The target is thiosulfate sulfurtransferase/rhodanese-like domain-containing protein 3, isoform X1, from the jellyfish Rhopilema esculentum. The sequence shown may be one domain of it.

Target sequence: MIRAAFFILNLILVAHAGSKEEPPIGVTVEQLFELMRSEDVTLIDVREPWELSVMGKIAGSTNIQGWKLKYALSLSSGEFKKRYGISLPAKNDCNLIFHCATGGRSLKAVTLARQMGWYCSRHLLGGFKAWKEYFE

The starting design is a 72-residue minibinder with three helices: MPPGSQDALSRRLDRLLARYRRRRARRGEEEDEEFDEEDAEDIREFLAQYIATPEELQRFLDAFERYLEENP

In silico complex, binder last:
């Protein structure tokens, strides 16, 4: 059993009285901040590099442009580490989290990642805009 | 419409995004990628909600154009 996916499914089953179609795939800014303080989070910024240059980035994030993501997630662990400087997350990792400007591109990113086997990956609701608004 | 108006700056953004998409196609990146109109709309929505003044938007667009010039 993928431990993180099992944990998420159990939380959903305990938390609601009615049927839901899928486990939540989003995190709020507050949840992401808490995760980053307490756990080993892999935060992937799928924005284009000029957006980071002009608007800034979330500290600790790694930029992988959304259009490169399928290629990036197809690399071996060694090649991924060599190219991006971080470990490729394990398939059962619930702390693989994507973000973009407002959430649109990162929803596409997390959808792709789940299709490729990262079933517990999530994305930041409201994106960089929400992060900036929370922290000023 | 005056230069530097919101409409003029919005059209400039659209032209720069189109130029960026053509650059990616030229570099053979289109086949492995999904930078499409929905991705462009996410950028436009962010800018419409985050950038408060035409001057800020113009500065952003200048930086974006500079990026394209430096990364042909």

The target's site includes a nonpolar patch (Pro49, Trp50, Val54, Met55), acidic Glu48 and Glu51, a loop bearing Ala101 and Thr102, and basic Arg105 and Lys108. Target Trp67, Phe128, Lys129 and Lys132 also line it.

All structures and binding effects here are computed predictions, with no experimental measurement behind them. Each round tests swaps in the binder against the working design, the best one so far.

## Round 1

What do Y20K and R24W in helix 1 do alongside D42Q in helix 2?

Prediction: The modelled interface deteriorates. Binder Tyr20 had hydrogen-bonded to target Glu48, Arg24 had rested on target Trp67, and Asp42 had bonded to target Thr102 and Arg105. The variant cannot be placed reliably, so its contacts are unknown. The starting design stays.

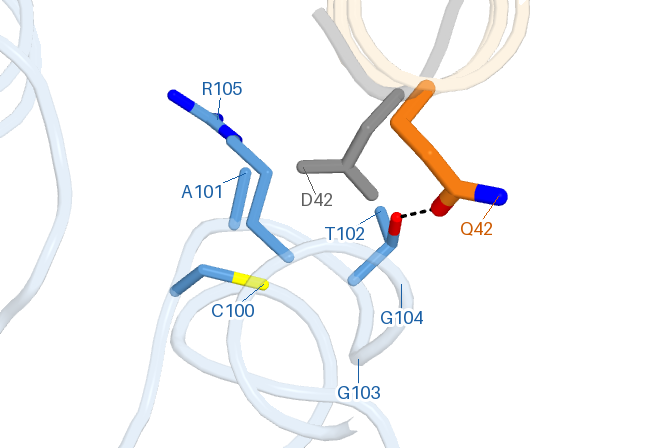
D42Q beside target residues Cys100 to Arg105, with the old side chain gray, the new one orange and the target's residues blue. The close-ups each come from a single predicted structure, whose polar contacts are dashed; the text counts only contacts that most of the models share.

## Round 2

How does the binder respond to F46L in helix 2 with F64Y and Y67F in helix 3?

Prediction: Predicted binding is reduced, and the swaps are dropped. Binder Phe46 had spanned target Met55, Ala101, Thr102, Phe128 and Lys129, while Phe64 and Tyr67 lay against target Trp50. Leucine may cover too little surface, but no trustworthy model emerges to confirm this.

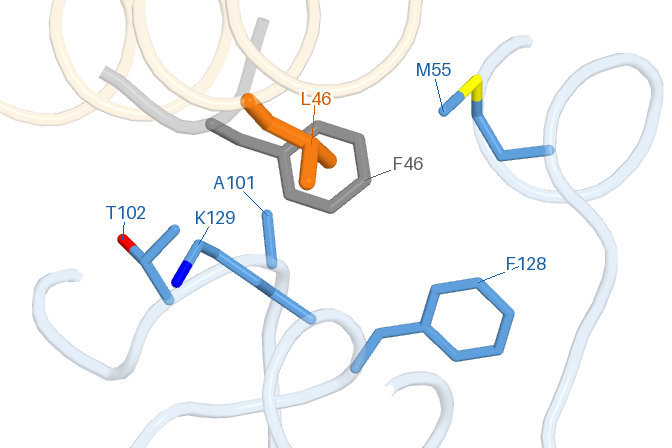
F46L among target Met55, Ala101, Thr102, Phe128 and Lys129.

## Round 3

What follows from F35D, F46W and Y67W?

Prediction: The modelled interface improves greatly, and this becomes the working design. Position 35 trades packing on target Glu48 for a salt bridge to target Lys108, which binder Asp36 and Asp39 release. Binder Trp67 still covers target Pro49 and Trp50 and adds a hydrogen bond to Ser53, something its ring NH makes possible. Binder Trp46 keeps only target Met55 and Lys129. The gain belongs to the three swaps together.

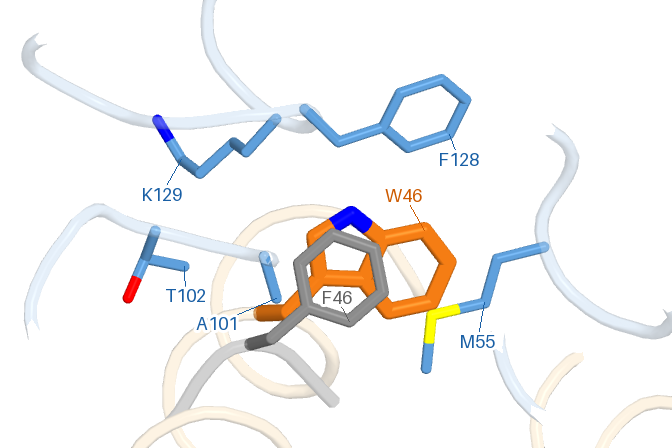
F46W with target Met55, Ala101, Thr102, Phe128 and Lys129.

## Round 4

What happens with E31N in the loop after helix 1, plus E38D and F64D?

Prediction: The set is predicted to be strongly deleterious and is discarded. Binder Glu31 had touched target Trp67, Glu38 had paired with target Lys108, and Phe64 had packed on target Trp50. The variant's placement is uncertain, though putting a charge against that nonpolar ring is a plausible cost.

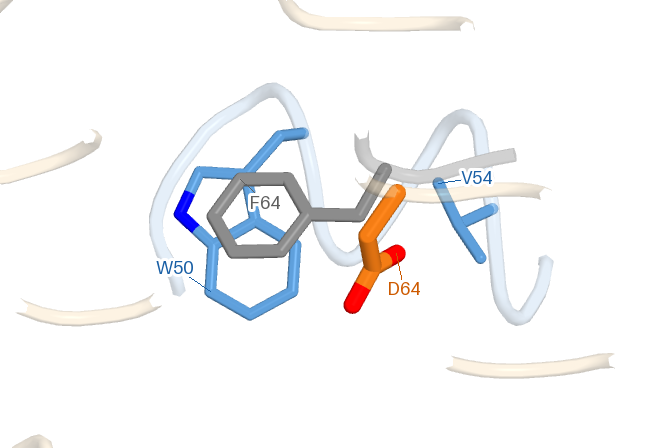
F64D near target Trp50 and Val54.

## Round 5

How do E30W, E31M and D42F affect the complex?

Prediction: They are predicted to destabilize it severely and are not kept. The loop positions meet target Trp67 much as before. Binder Phe42, however, only leans on target Arg105, whereas Asp42 made a salt bridge there and hydrogen bonds to the target's Ala101–Thr102 backbone and Thr102 side chain. Losing this polar network is the likeliest cause.

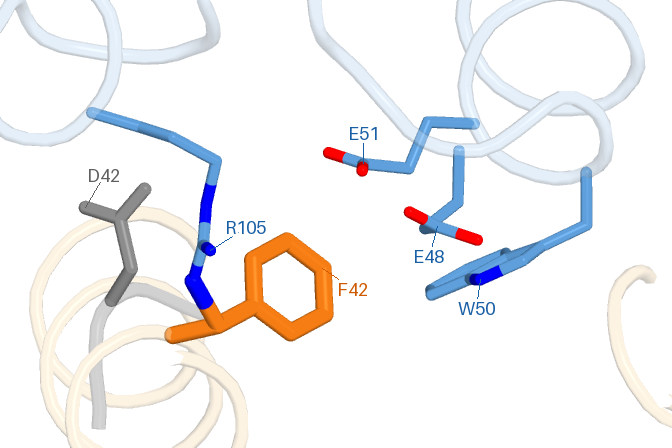
D42F with target Glu48, Trp50, Glu51 and Arg105, the earlier binder superimposed on the variant's model.

## Round 6

What is the effect of E38L, D42E and F60R?

Prediction: The variant is predicted to bind far more weakly and is set aside. The binder shifts, and neither Leu38 nor Glu42 holds a lasting contact. Since glutamate keeps the charge, length may matter at position 42 too. In helix 3, Arg60 retains only target Val54, where Phe60 also covered Trp50 and Met55, so the blame cannot be assigned to one swap.

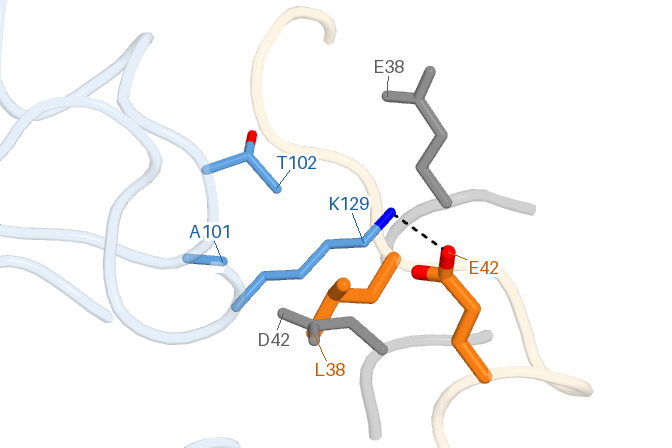
D42E and E38L with target Ala101, Thr102 and Lys129, the earlier binder overlaid on the variant's model.

## Round 7

What comes of R24H, D42K and F64L?

Prediction: Predicted binding falls sharply, so the working design stands. Binder Arg24 had formed a salt bridge with target Glu48, and Phe64 had contacted target Trp50. D42K reverses a charge that faced target Arg105, which could cause repulsion, but the model is too uncertain to show new contacts.

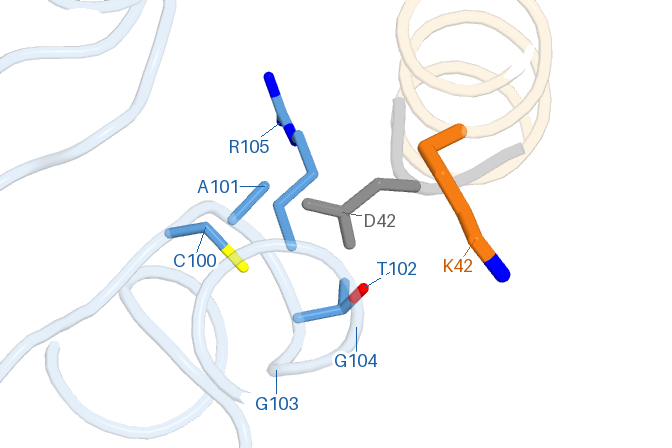
D42K next to target Cys100 through Arg105.

## Round 8

What does Y20F do alone?

Prediction: It is predicted to be highly deleterious and is rejected. Binder Tyr20 had packed on target Glu48 and Trp50 and hydrogen-bonded to Glu48. Phenylalanine lacks only the hydroxyl, yet no dependable binding arrangement is found. That hydrogen bond probably helps anchor helix 1.

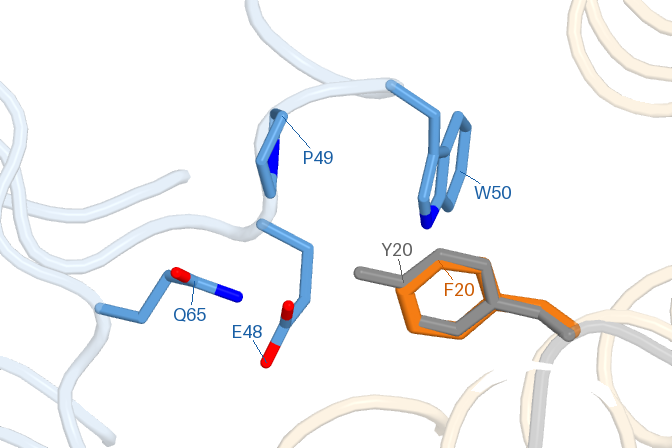
Y20F near target Glu48, Pro49, Trp50 and Gln65.

## Round 9

How does the design fare with E45F, Y50A and F64Y?

Prediction: The modelled interface deteriorates, and none is retained. Binder Phe45 still touches target Thr102 but cannot make glutamate's hydrogen bond. Binder Ala50 meets target Lys129, whereas tyrosine had grazed Lys132 and Glu136. Binder Tyr64 adds a hydrogen bond to target Trp50, apparently too little to offset the other changes.

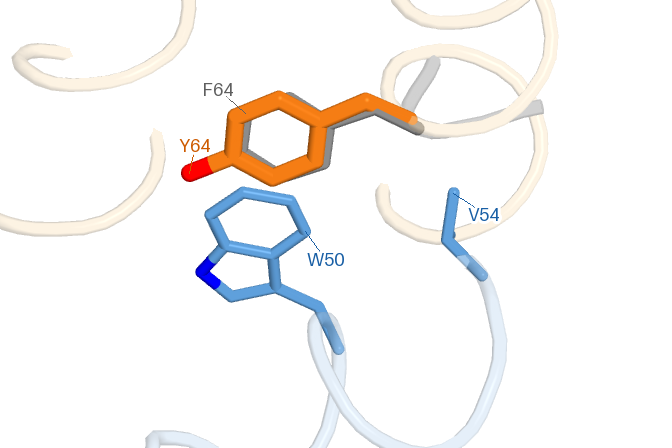
F64Y beside target Trp50 and Val54.

## Round 10

What results from L17Y, E30F and E38N?

Prediction: This variant is predicted to bind more weakly and goes no further. The new rings, like the residues they replace, only brush target Trp50 and Trp67. Uncharged binder Asn38 touches target Lys108 without Glu38's salt bridge, and binder Asp35 loses its bridge too. That lysine seems to favor an acidic partner.

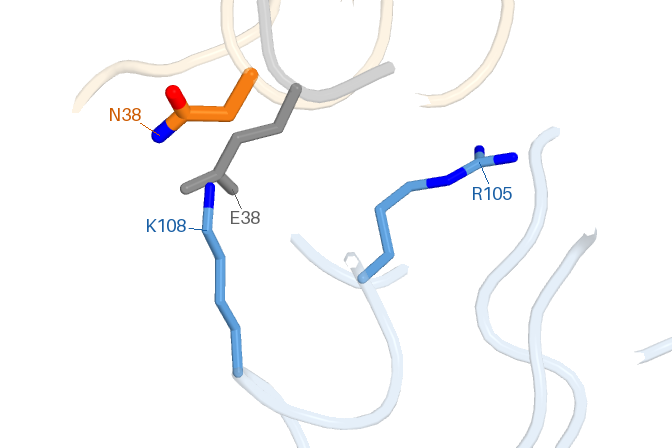
E38N with target Arg105 and Lys108.

## Round 11

What do Y20Q, W46V and W67M do together?

Prediction: They are predicted to destabilize the complex greatly and are abandoned. Three binder rings go at once: Tyr20 from target Glu48 and Trp50, Trp46 from target Met55 and Lys129, and Trp67 from target Pro49, Trp50 and Ser53. Smaller side chains probably cover these surfaces poorly, though no credible placement is available to check.

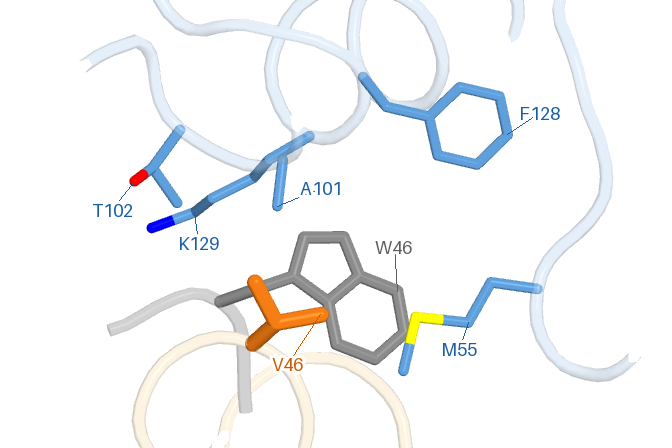
W46V amid target Met55, Ala101, Thr102, Phe128 and Lys129.

## Round 12

What happens with D39I, A63R and F64L?

Prediction: Predicted binding is improved, and all three enter the working design. Binder Asp39 had paired with target Arg105 but sat near the like charge of target Glu48. Isoleucine packs on both, presumably relieving repulsion. Binder Arg63 keeps its contact with target Val54 and adds hydrogen bonds to the Ser53–Val54 backbone. Binder Leu64 still meets target Trp50, suggesting that Round 7 suffered mainly from its other swaps.

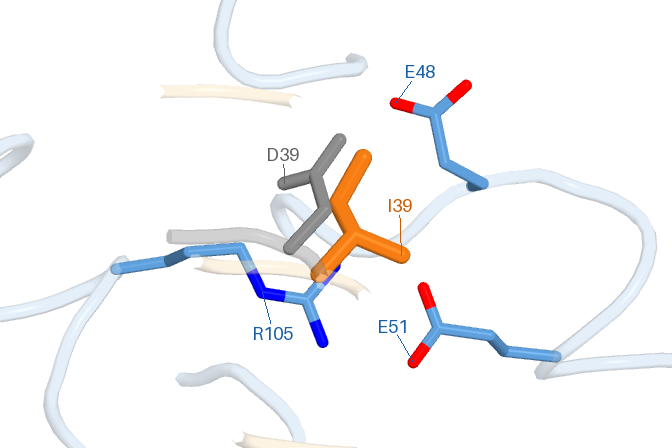
D39I with target Glu48, Glu51 and Arg105.

## Round 13

How do D32K in the loop and E45D and Q49R in helix 2 play out?

Prediction: The combination is predicted to be deleterious and is left behind. Position 32 has no stable contact either way. The shorter binder Asp45 loses Glu45's hydrogen bond to target Thr102 and salt bridge to Lys129. Binder Arg49 stays against target Lys129 but lacks Gln49's hydrogen bond to Glu133. These polar losses may explain the decline.

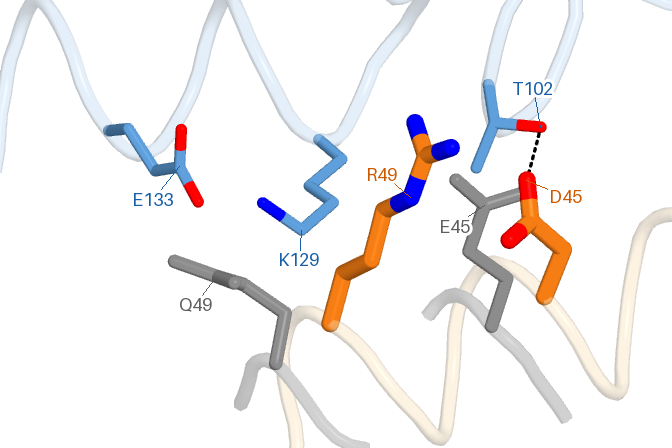
Q49R and E45D near target Thr102, Lys129 and Glu133.

## Round 14

What does I39Y do by itself?

Prediction: Predicted binding is essentially unchanged, and Ile39 stays. Tyrosine keeps the packing on target Glu48 and Arg105 and adds contact and a hydrogen bond with Trp50. Meanwhile, binder Ile43 loses target Met55, and binder Glu45 loses its bridge to target Lys129. Gains and losses may cancel.

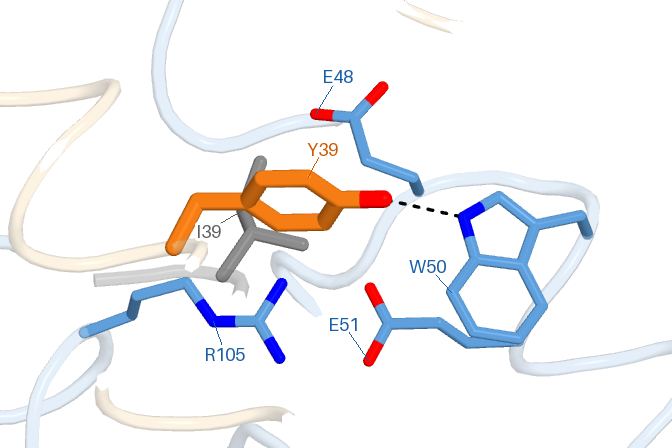
I39Y among target Glu48, Trp50, Glu51 and Arg105.

## Round 15

What is the effect of I43V in helix 2?

Prediction: The design is predicted to bind more tightly, so Val43 is carried forward. One carbon smaller, it keeps target Trp50 and Met55 but no longer touches Glu51. Binder Glu34 gains a salt bridge to target Lys108, although binder Glu45 loses its hydrogen bond to target Thr102. Less bulk may let the helix settle better.

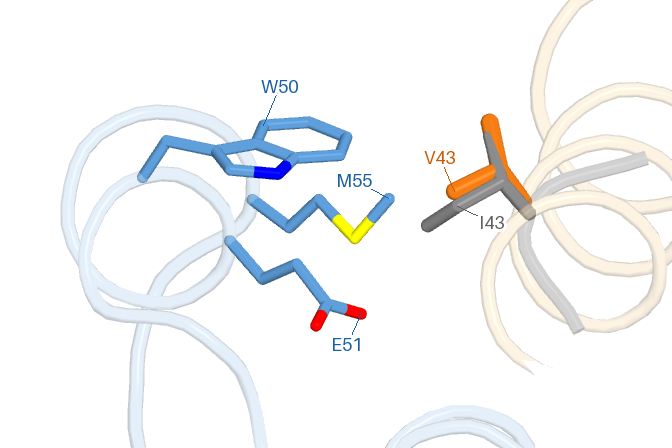
I43V beside target Trp50, Glu51 and Met55.

## Round 16

What follows from E34Y, D42I and W67L?

Prediction: The modelled interface deteriorates badly, and the swaps are discarded. They remove the binder's acids facing target Lys108 and Arg105, along with its ring over target Pro49 and Trp50. Any of these losses could matter, and the variant's position is too doubtful to separate them.

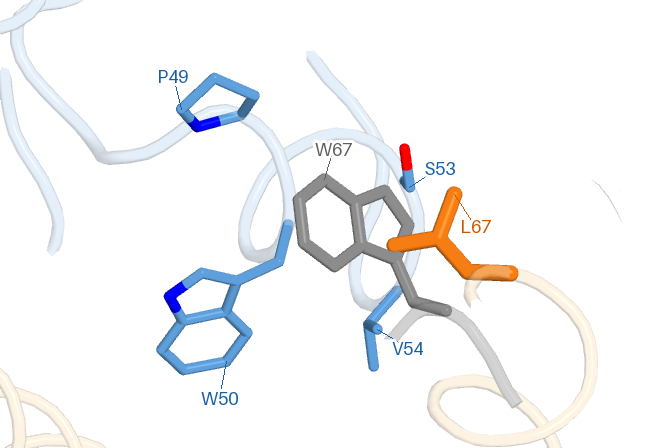
W67L with target Pro49, Trp50, Ser53 and Val54.

## Round 17

How does E31A in the loop affect binding?

Prediction: It is predicted to be beneficial and joins the working design. Binder Glu31 had no persistent contact by this stage, whereas alanine packs on target Trp67. Binder Asp35 also reaches that ring, and binder Glu29 pairs with target Lys68, though binder Glu34's salt bridge lapses. A small side chain may let the loop approach more closely.

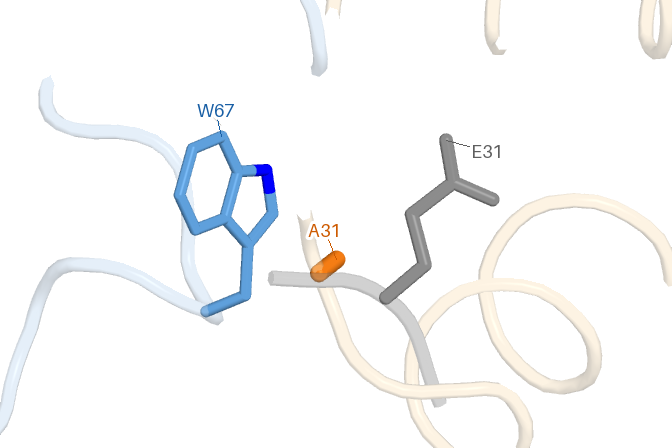
E31A next to target Trp67.

## Round 18

What does Q58L in helix 3 do?

Prediction: The swap is predicted to be neutral, and Gln58 remains. Neither side chain makes steady contact with the target, which probably explains the lack of effect.

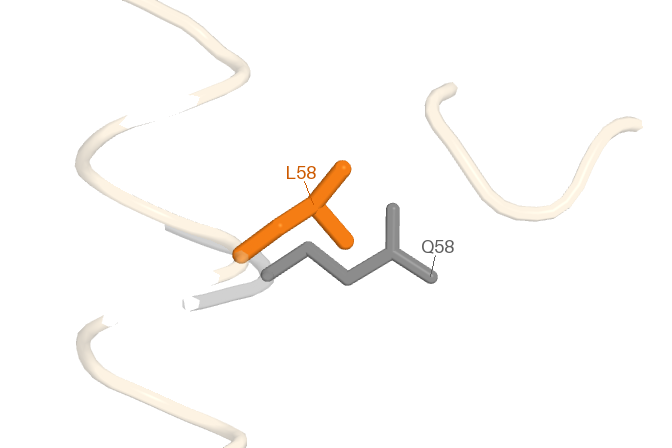
Q58L, with no target residue near enough to be drawn.

## Round 19

What comes of E38D, E45R and L57T?

Prediction: They are predicted to stabilize the complex and are kept. Binder Asp38 preserves the salt bridge to target Lys108, Arg45 hydrogen-bonds to target Thr102 as glutamate did, and Thr57, like leucine, has no lasting contact. Binder Asp42 gains packing on target Thr102 and binder Tyr50 on target Glu133, while binder Trp46 loses target Ala101. These modest changes do not clearly explain the gain.

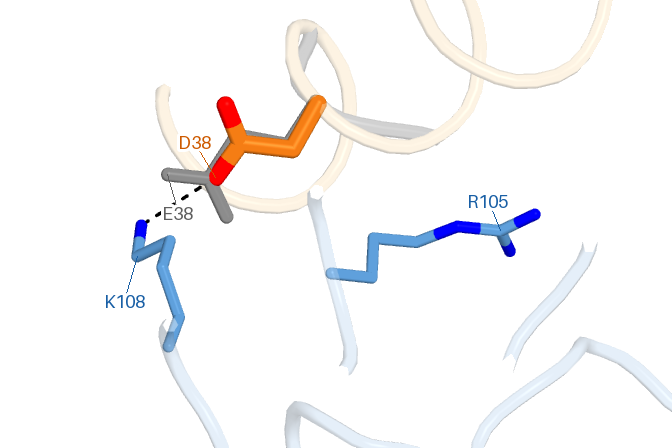
E38D near target Arg105 and Lys108.

## What the target favors

The design from Round 19 is the best overall, with a confidently modelled interface and predicted binding far better than at the start.

Final sequence: MPPGSQDALSRRLDRLLARYRRRRARRGEEADEEDDEDIAEDVRRWLAQYIATPEETQRFLDRLERWLEENP

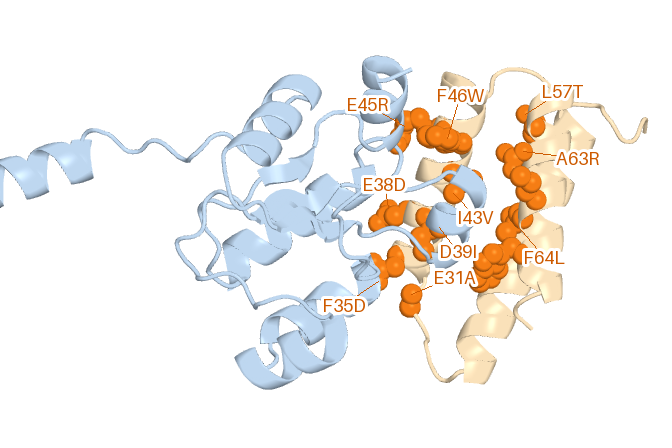
The whole final complex, with the target pale blue, the binder pale orange and side chains that differ from the start as orange spheres.

The predictions favor nonpolar cover for the target's Pro49, Trp50, Val54 and Met55 patch, supplied by binder Val43, Trp46, Phe60, Leu64 and Trp67. Large rings appear to suit positions 46 and 67, while single swaps support smaller side chains at 43 and 31.

Among polar contacts, the clearest predicted need is binder Tyr20, with its hydroxyl bonded to target Glu48. Aspartate is favored at binder position 42, where it engages target Ala101, Thr102 and Arg105. Every replacement fared worse, though always alongside other swaps. The models also favor acids at binder positions 34 and 38 for target Lys108, an uncharged residue at 39 between target Glu48 and Arg105, and a long polar side chain at 45 to reach target Thr102.

They argue against removing Tyr20's hydroxyl and, less directly, against replacing Asp42, shrinking the binder's two tryptophans, or putting charges at positions 60 and 64 against the nonpolar patch.